The target is the ribosomal silencing factor RsfS from Actinomycetes.

Target sequence: MSLPDATSQLASLVARAAHDRGGINPVLVDVTSKLALSDAFVVVSAPTDRQVRAIAEDIMDRIWAEHQRRPTHIEGRAEGTWVLLDYSELLVHVLSEDEREYYALERLWGDCPAVPIGVDTDEARAAAAERAAAHGVEASQ

Starting minibinder sequence: QEGEASAAEITRLAAEAQRAERESGKLVAEPNEDGVLLSPEDAFRARFYRLLENNSPNEVRAKLEDMIERARQ

All structures and binding outcomes here are computed predictions rather than measurements.

## Variant 1: A8V, Q18K, D42Y

Against the starting design, A8V, Q18K and D42Y together compute as negative for binding. Originally, binder A8 rests against target L84 and D86, Q18 grazes target Y103, and D42 forms a salt bridge with target R107. The variant cannot be placed reliably, so crowding by valine and loss of the charge pair are only possible causes. None of the changes is kept.

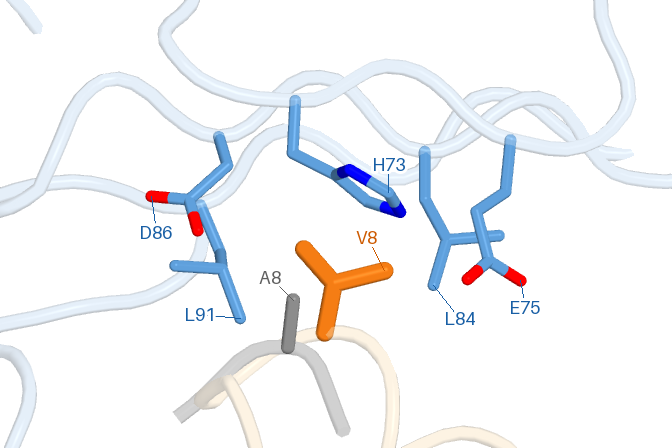
A8V, with the old side chain gray, the new one orange, and target H73, E75, L84, D86 and L91 blue. These views use one predicted model apiece and draw its polar contacts as dashes; some don't hold up in repeat predictions, and the text doesn't count them.

## Variant 2: T11F, E41V, E53D

Applied to this binder, T11F, E41V and E53D are predicted to be detrimental to binding. Beforehand, T11 in helix 1 contacts target F41; in helix 2, E41 contacts target R107 and E53 has no regular partner. Phenylalanine may be too bulky, but without a dependable model the blame cannot be assigned. The starting design stays.

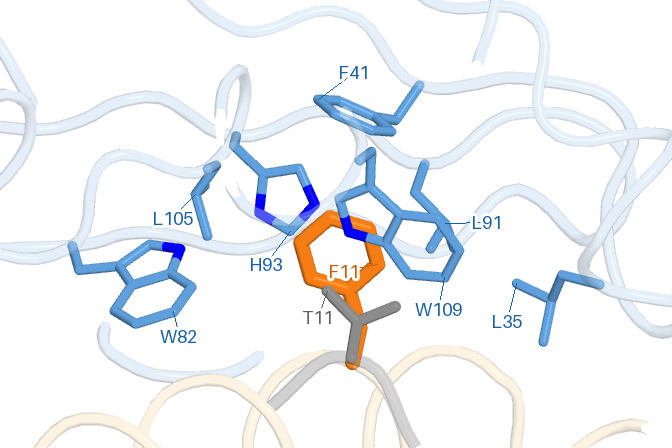
T11F among target residues including F41, L91 and W109.

## Variant 3: T11V

For T11V alone, predicted affinity improves over the running best. Valine retains threonine's contact with target F41 and adds target L91 and W109. It trades a hydroxyl for a methyl at nearly the same size, which probably suits this hydrophobic patch. T11V is carried forward.

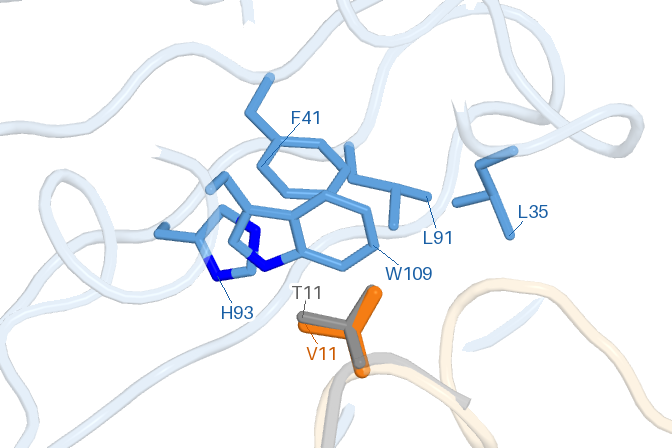
T11V beside target L35, F41, L91, H93 and W109.

## Variant 4: I10Q, R19K, L52D

Compared with the running best, I10Q, R19K and L52D compute as strongly negative for binding and are dropped. Before the changes, binder I10 brushes target L37, and L52 lies against target W109. Binder R19 pairs with target E99, leans on target Y102 and Y103, and hydrogen bonds to the latter. No trustworthy pose emerges, but a carboxylate beside tryptophan could be costly, and lysine may not reproduce arginine's network.

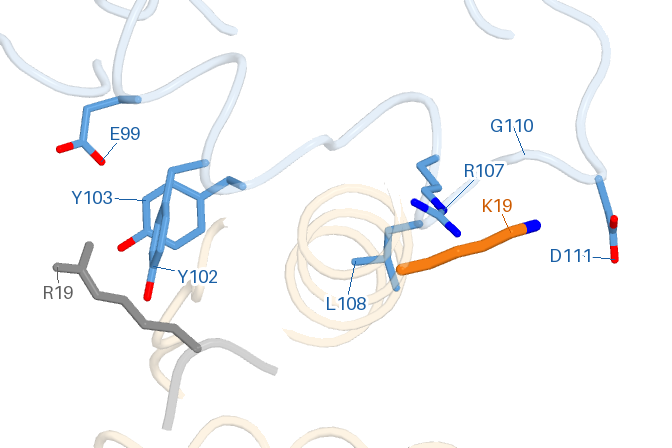
R19K laid onto the earlier design's pose, near target E99, Y102 and Y103.

## Variant 5: A5M

A5M is predicted to weaken binding. Alanine, in the loop before binder helix 1, only skims target L37, and methionine finds no lasting contact. So small a difference does not really explain the decline. A5 stays.

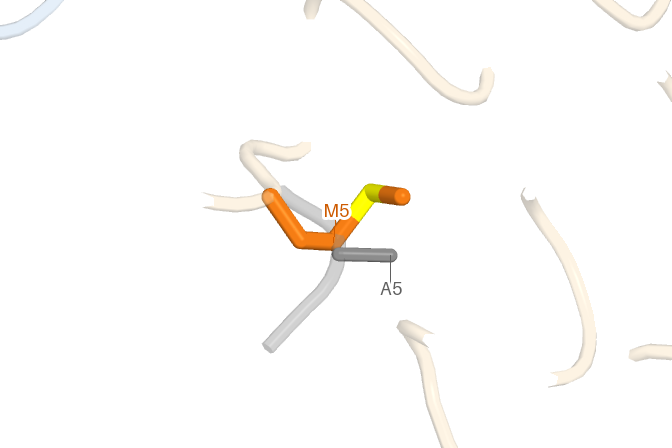
A5M, with no target residue close enough to draw.

## Variant 6: R22A, E23D, R45Q

With R22A, E23D and R45Q, expected affinity rises above the running best. Binder position 22 loses its contact with target Y102, while the shorter D23 still hydrogen bonds to that tyrosine. In helix 2, R45 has a salt bridge to target D111, a contact with target L108 and a hydrogen bond to the target R107 backbone; Q45 instead bonds to the L108 backbone.

Binder R19 also loses its hydrogen bond to target Y103, and binder F48 its contact with target L108. These mostly lost contacts do not explain the gain, and no single change can be credited. All three are carried forward.

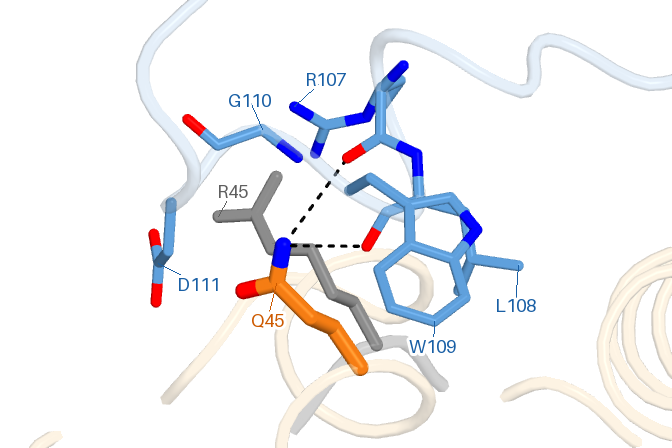
R45Q alongside target R107 through D111.

## Variant 7: Q18V

Measured in the model against the running best, Q18V is negative for predicted binding. Glutamine in helix 1 lightly touches target Y103 and L108, whereas valine holds no contact. Shorter reach or valine's weaker preference for helices may be responsible. Q18 stays.

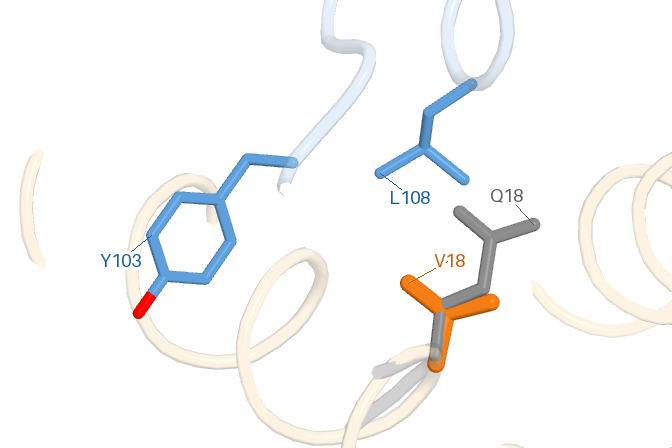
Q18V near target Y103 and L108.

## Variant 8: D34S

Applied to this binder, D34S is predicted to be neutral for binding. Neither residue at this loop position consistently reaches the target, which probably explains why removing the charge matters little. The change is not kept.

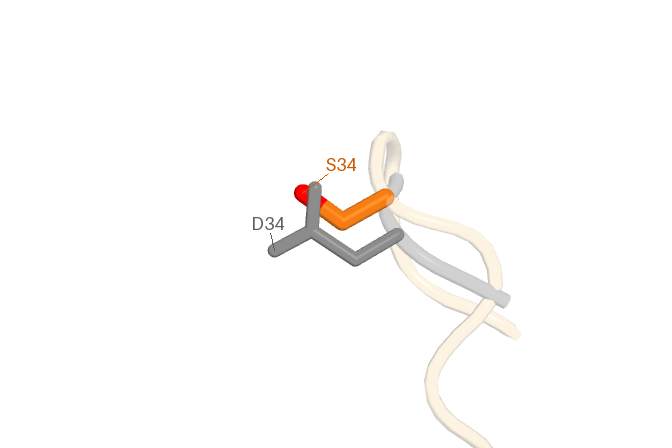
D34S, with no target residue within drawing distance.

## Variant 9: R50A

For R50A, modelled affinity shows no real departure from the running best. Although helix 2 contributes to the interface, neither arginine nor alanine here steadily engages the target, so the side chain seems dispensable for binding. The running best retains R50.

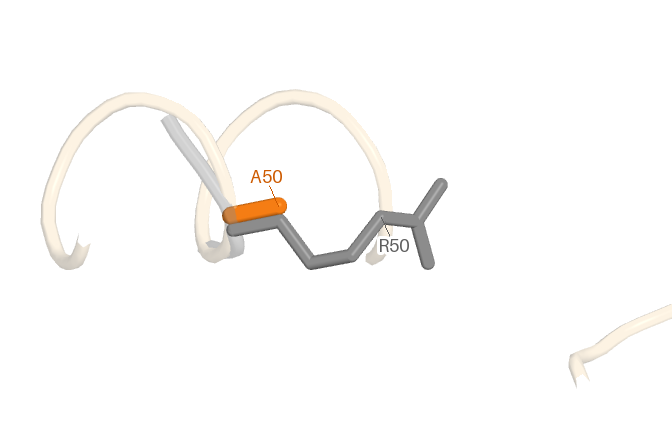
R50A, with no target residue near enough to show.

## Variant 10: A5M

On the current running best, A5M again computes as negative for binding and is discarded. This time both alanine and methionine graze target L37. The longer side chain gains nothing, though the contacts do not show why it does worse.

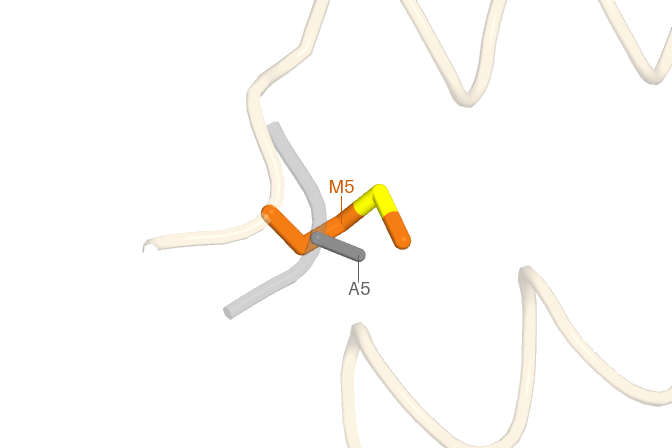
A5M, without any target residue close enough to appear.

## Variant 11: A15L, E16Y, D42E

A15L, E16Y and D42E are predicted to be highly detrimental to binding. Binder A15 sits against target W82 and Y103; leucine keeps W82 but exchanges Y103 for target L105 and L108. Binder Y16 meets target Y103 more fully than glutamate does, and position 42 remains unengaged.

Elsewhere, binder L52 shifts from target W109 to L35, binder Y49 loses target D111, and binder E9 approaches the like-charged target E75. The larger side chains may be displacing the binder, although their effects are not separated. The set is dropped.

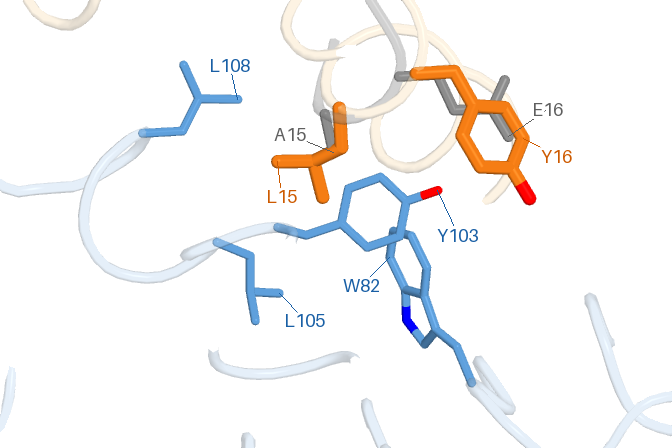
A15L and E16Y with target W82, Y103, L105 and L108.

## Variant 12: Y49Q

With Y49Q, predicted affinity falls far below the running best. This helix 2 tyrosine lies against target K34, W109 and D111 and hydrogen bonds to the target L108 backbone. Glutamine makes only glancing contacts there, and binder Q45 also loses its hydrogen bond to L108. The ring probably supplies a broad surface and a reach that glutamine cannot match. Y49 stays.

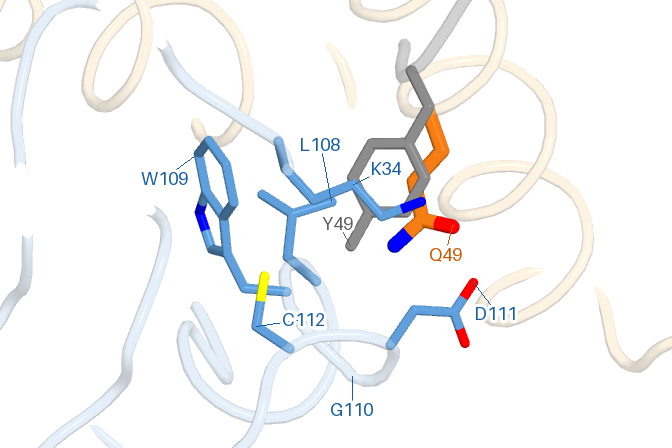
Y49Q beside target K34 and L108 through C112.

## Variant 13: A7V

Relative to the running best, A7V computes as negative for binding. Both residues contact target L37 and L91 from helix 1. However, binder P57 in helix 3 loses target L37, while binder L52 picks up target L35. The extra bulk may nudge the neighbouring helices into a poorer fit. A7 stays.

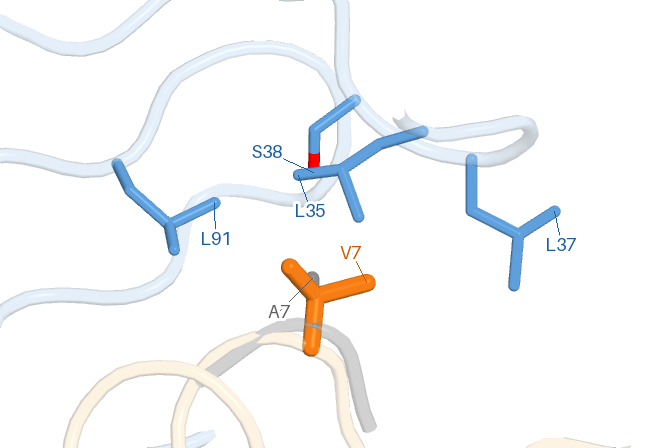
A7V near target L35, L37, S38 and L91.

## Variant 14: E9R, R12N, A15L

Together, E9R, R12N and A15L are predicted to harm binding severely and are not kept. In the running best, binder E9 grazes target E75, R12 forms a salt bridge with E75 and lies along target W82, and A15 meets target W82 and Y103. The variant's placement is uncertain, but asparagine lacks arginine's charge and length. A15L has now appeared in two large declines, which makes it suspect without isolating it.

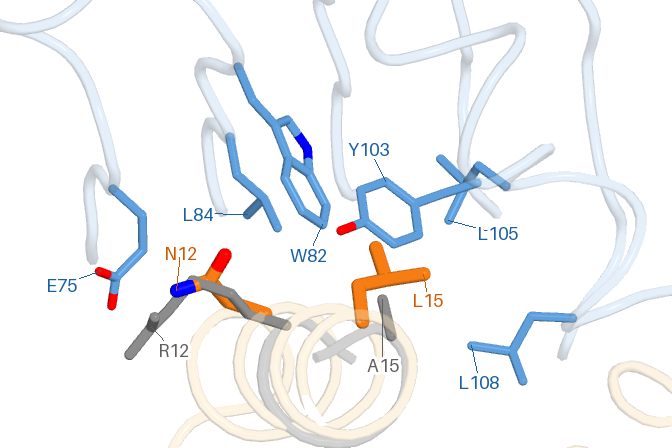
A15L and R12N among target residues including E75, W82 and Y103.

## Variant 15: E9N, R12K, R19Y

For E9N, R12K and R19Y, expected affinity declines from the running best. Binder position 9 still only brushes target E75. Binder K12 contacts target E75, W82 and L84 and bonds to the W82 backbone, but lacks arginine's salt bridge. Binder Y19 engages target Y102 while giving up Y103, and binder D23 loses its hydrogen bond to Y102. These losses plausibly outweigh the new contacts. The set is dropped.

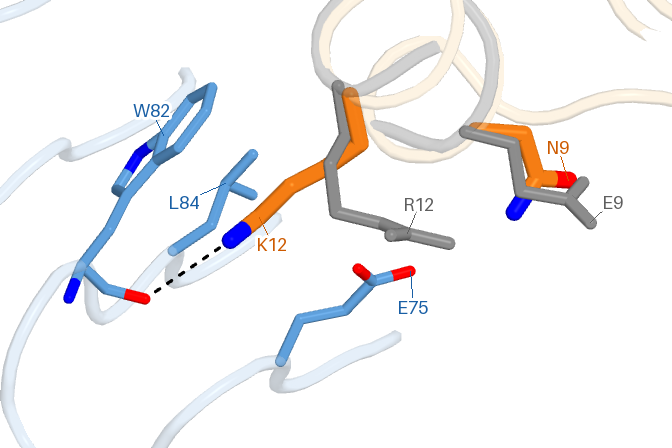
R12K and E9N beside target E75, W82 and L84.

## Variant 16: A14G

Against the running best, A14G computes as positive for binding. Both residues only skim target L108, but binder F48 regains its contact with that leucine. Glycine usually costs helix stability; here, removing a methyl from helix 1 may let F48 settle closer to the target. A14G is carried forward.

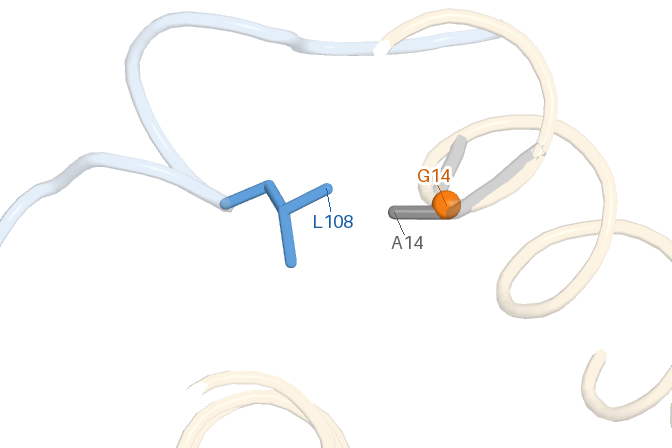
A14G next to target L108.

## Variant 17: V11F, D23E, Q45H

Applied to this binder, V11F, D23E and Q45H are predicted to be detrimental to binding. Phenylalanine keeps target F41 and L91 and adds target L35, H93 and W109. Binder E23 maintains the hydrogen bond to target Y102, and binder E41 gains a salt bridge with target R107. Binder H45 touches target L108 without glutamine's backbone hydrogen bond. That loss, or crowding at position 11, may outweigh the added contacts. None of the changes is kept.

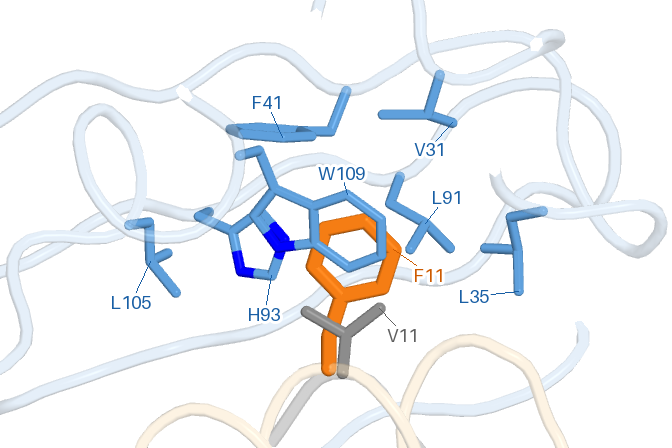
V11F among target residues including L35, F41, L91, H93 and W109.

## The resulting design

The overall best is variant 16, carrying T11V, A14G, R22A, E23D and R45Q. It is predicted to bind far better than the start, with a confidently modelled interface.

Final sequence: QEGEASAAEIVRLGAEAQRAEADSGKLVAEPNEDGVLLSPEDAFQARFYRLLENNSPNEVRAKLEDMIERARQ

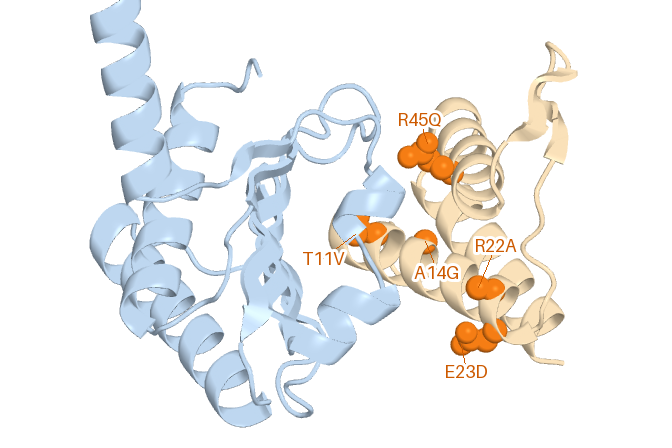
The whole final complex, with the target pale blue, the binder pale orange and side chains that differ from the start as orange spheres.

On binder helix 1, the predictions favor compact residues facing the target's hydrophobic surface. Single changes support alanine at 7 against target L37 and L91, valine at 11 against target F41 and L91, and glycine at 14. Grouped changes suggest, less firmly, keeping alanine at 8 and 15, arginine at 12 for target E75 and W82, and arginine at 19 for target Y102 and Y103. Binder D23 adds a hydrogen bond to Y102.

On helix 2, the clearest predicted preference is tyrosine at 49. Hydrophobic binder F44, F48 and L52 cover target L108 and W109, while binder Q45 and Y49 bond to the L108 backbone. Binder positions 34 and 50 appear tolerant.

The predictions disfavor methionine at 5, valine at 7 or 18, and especially glutamine at 49. Phenylalanine at 11, leucine at 15 and aspartate at 52 also look worth avoiding, though each appears only in combination with other changes.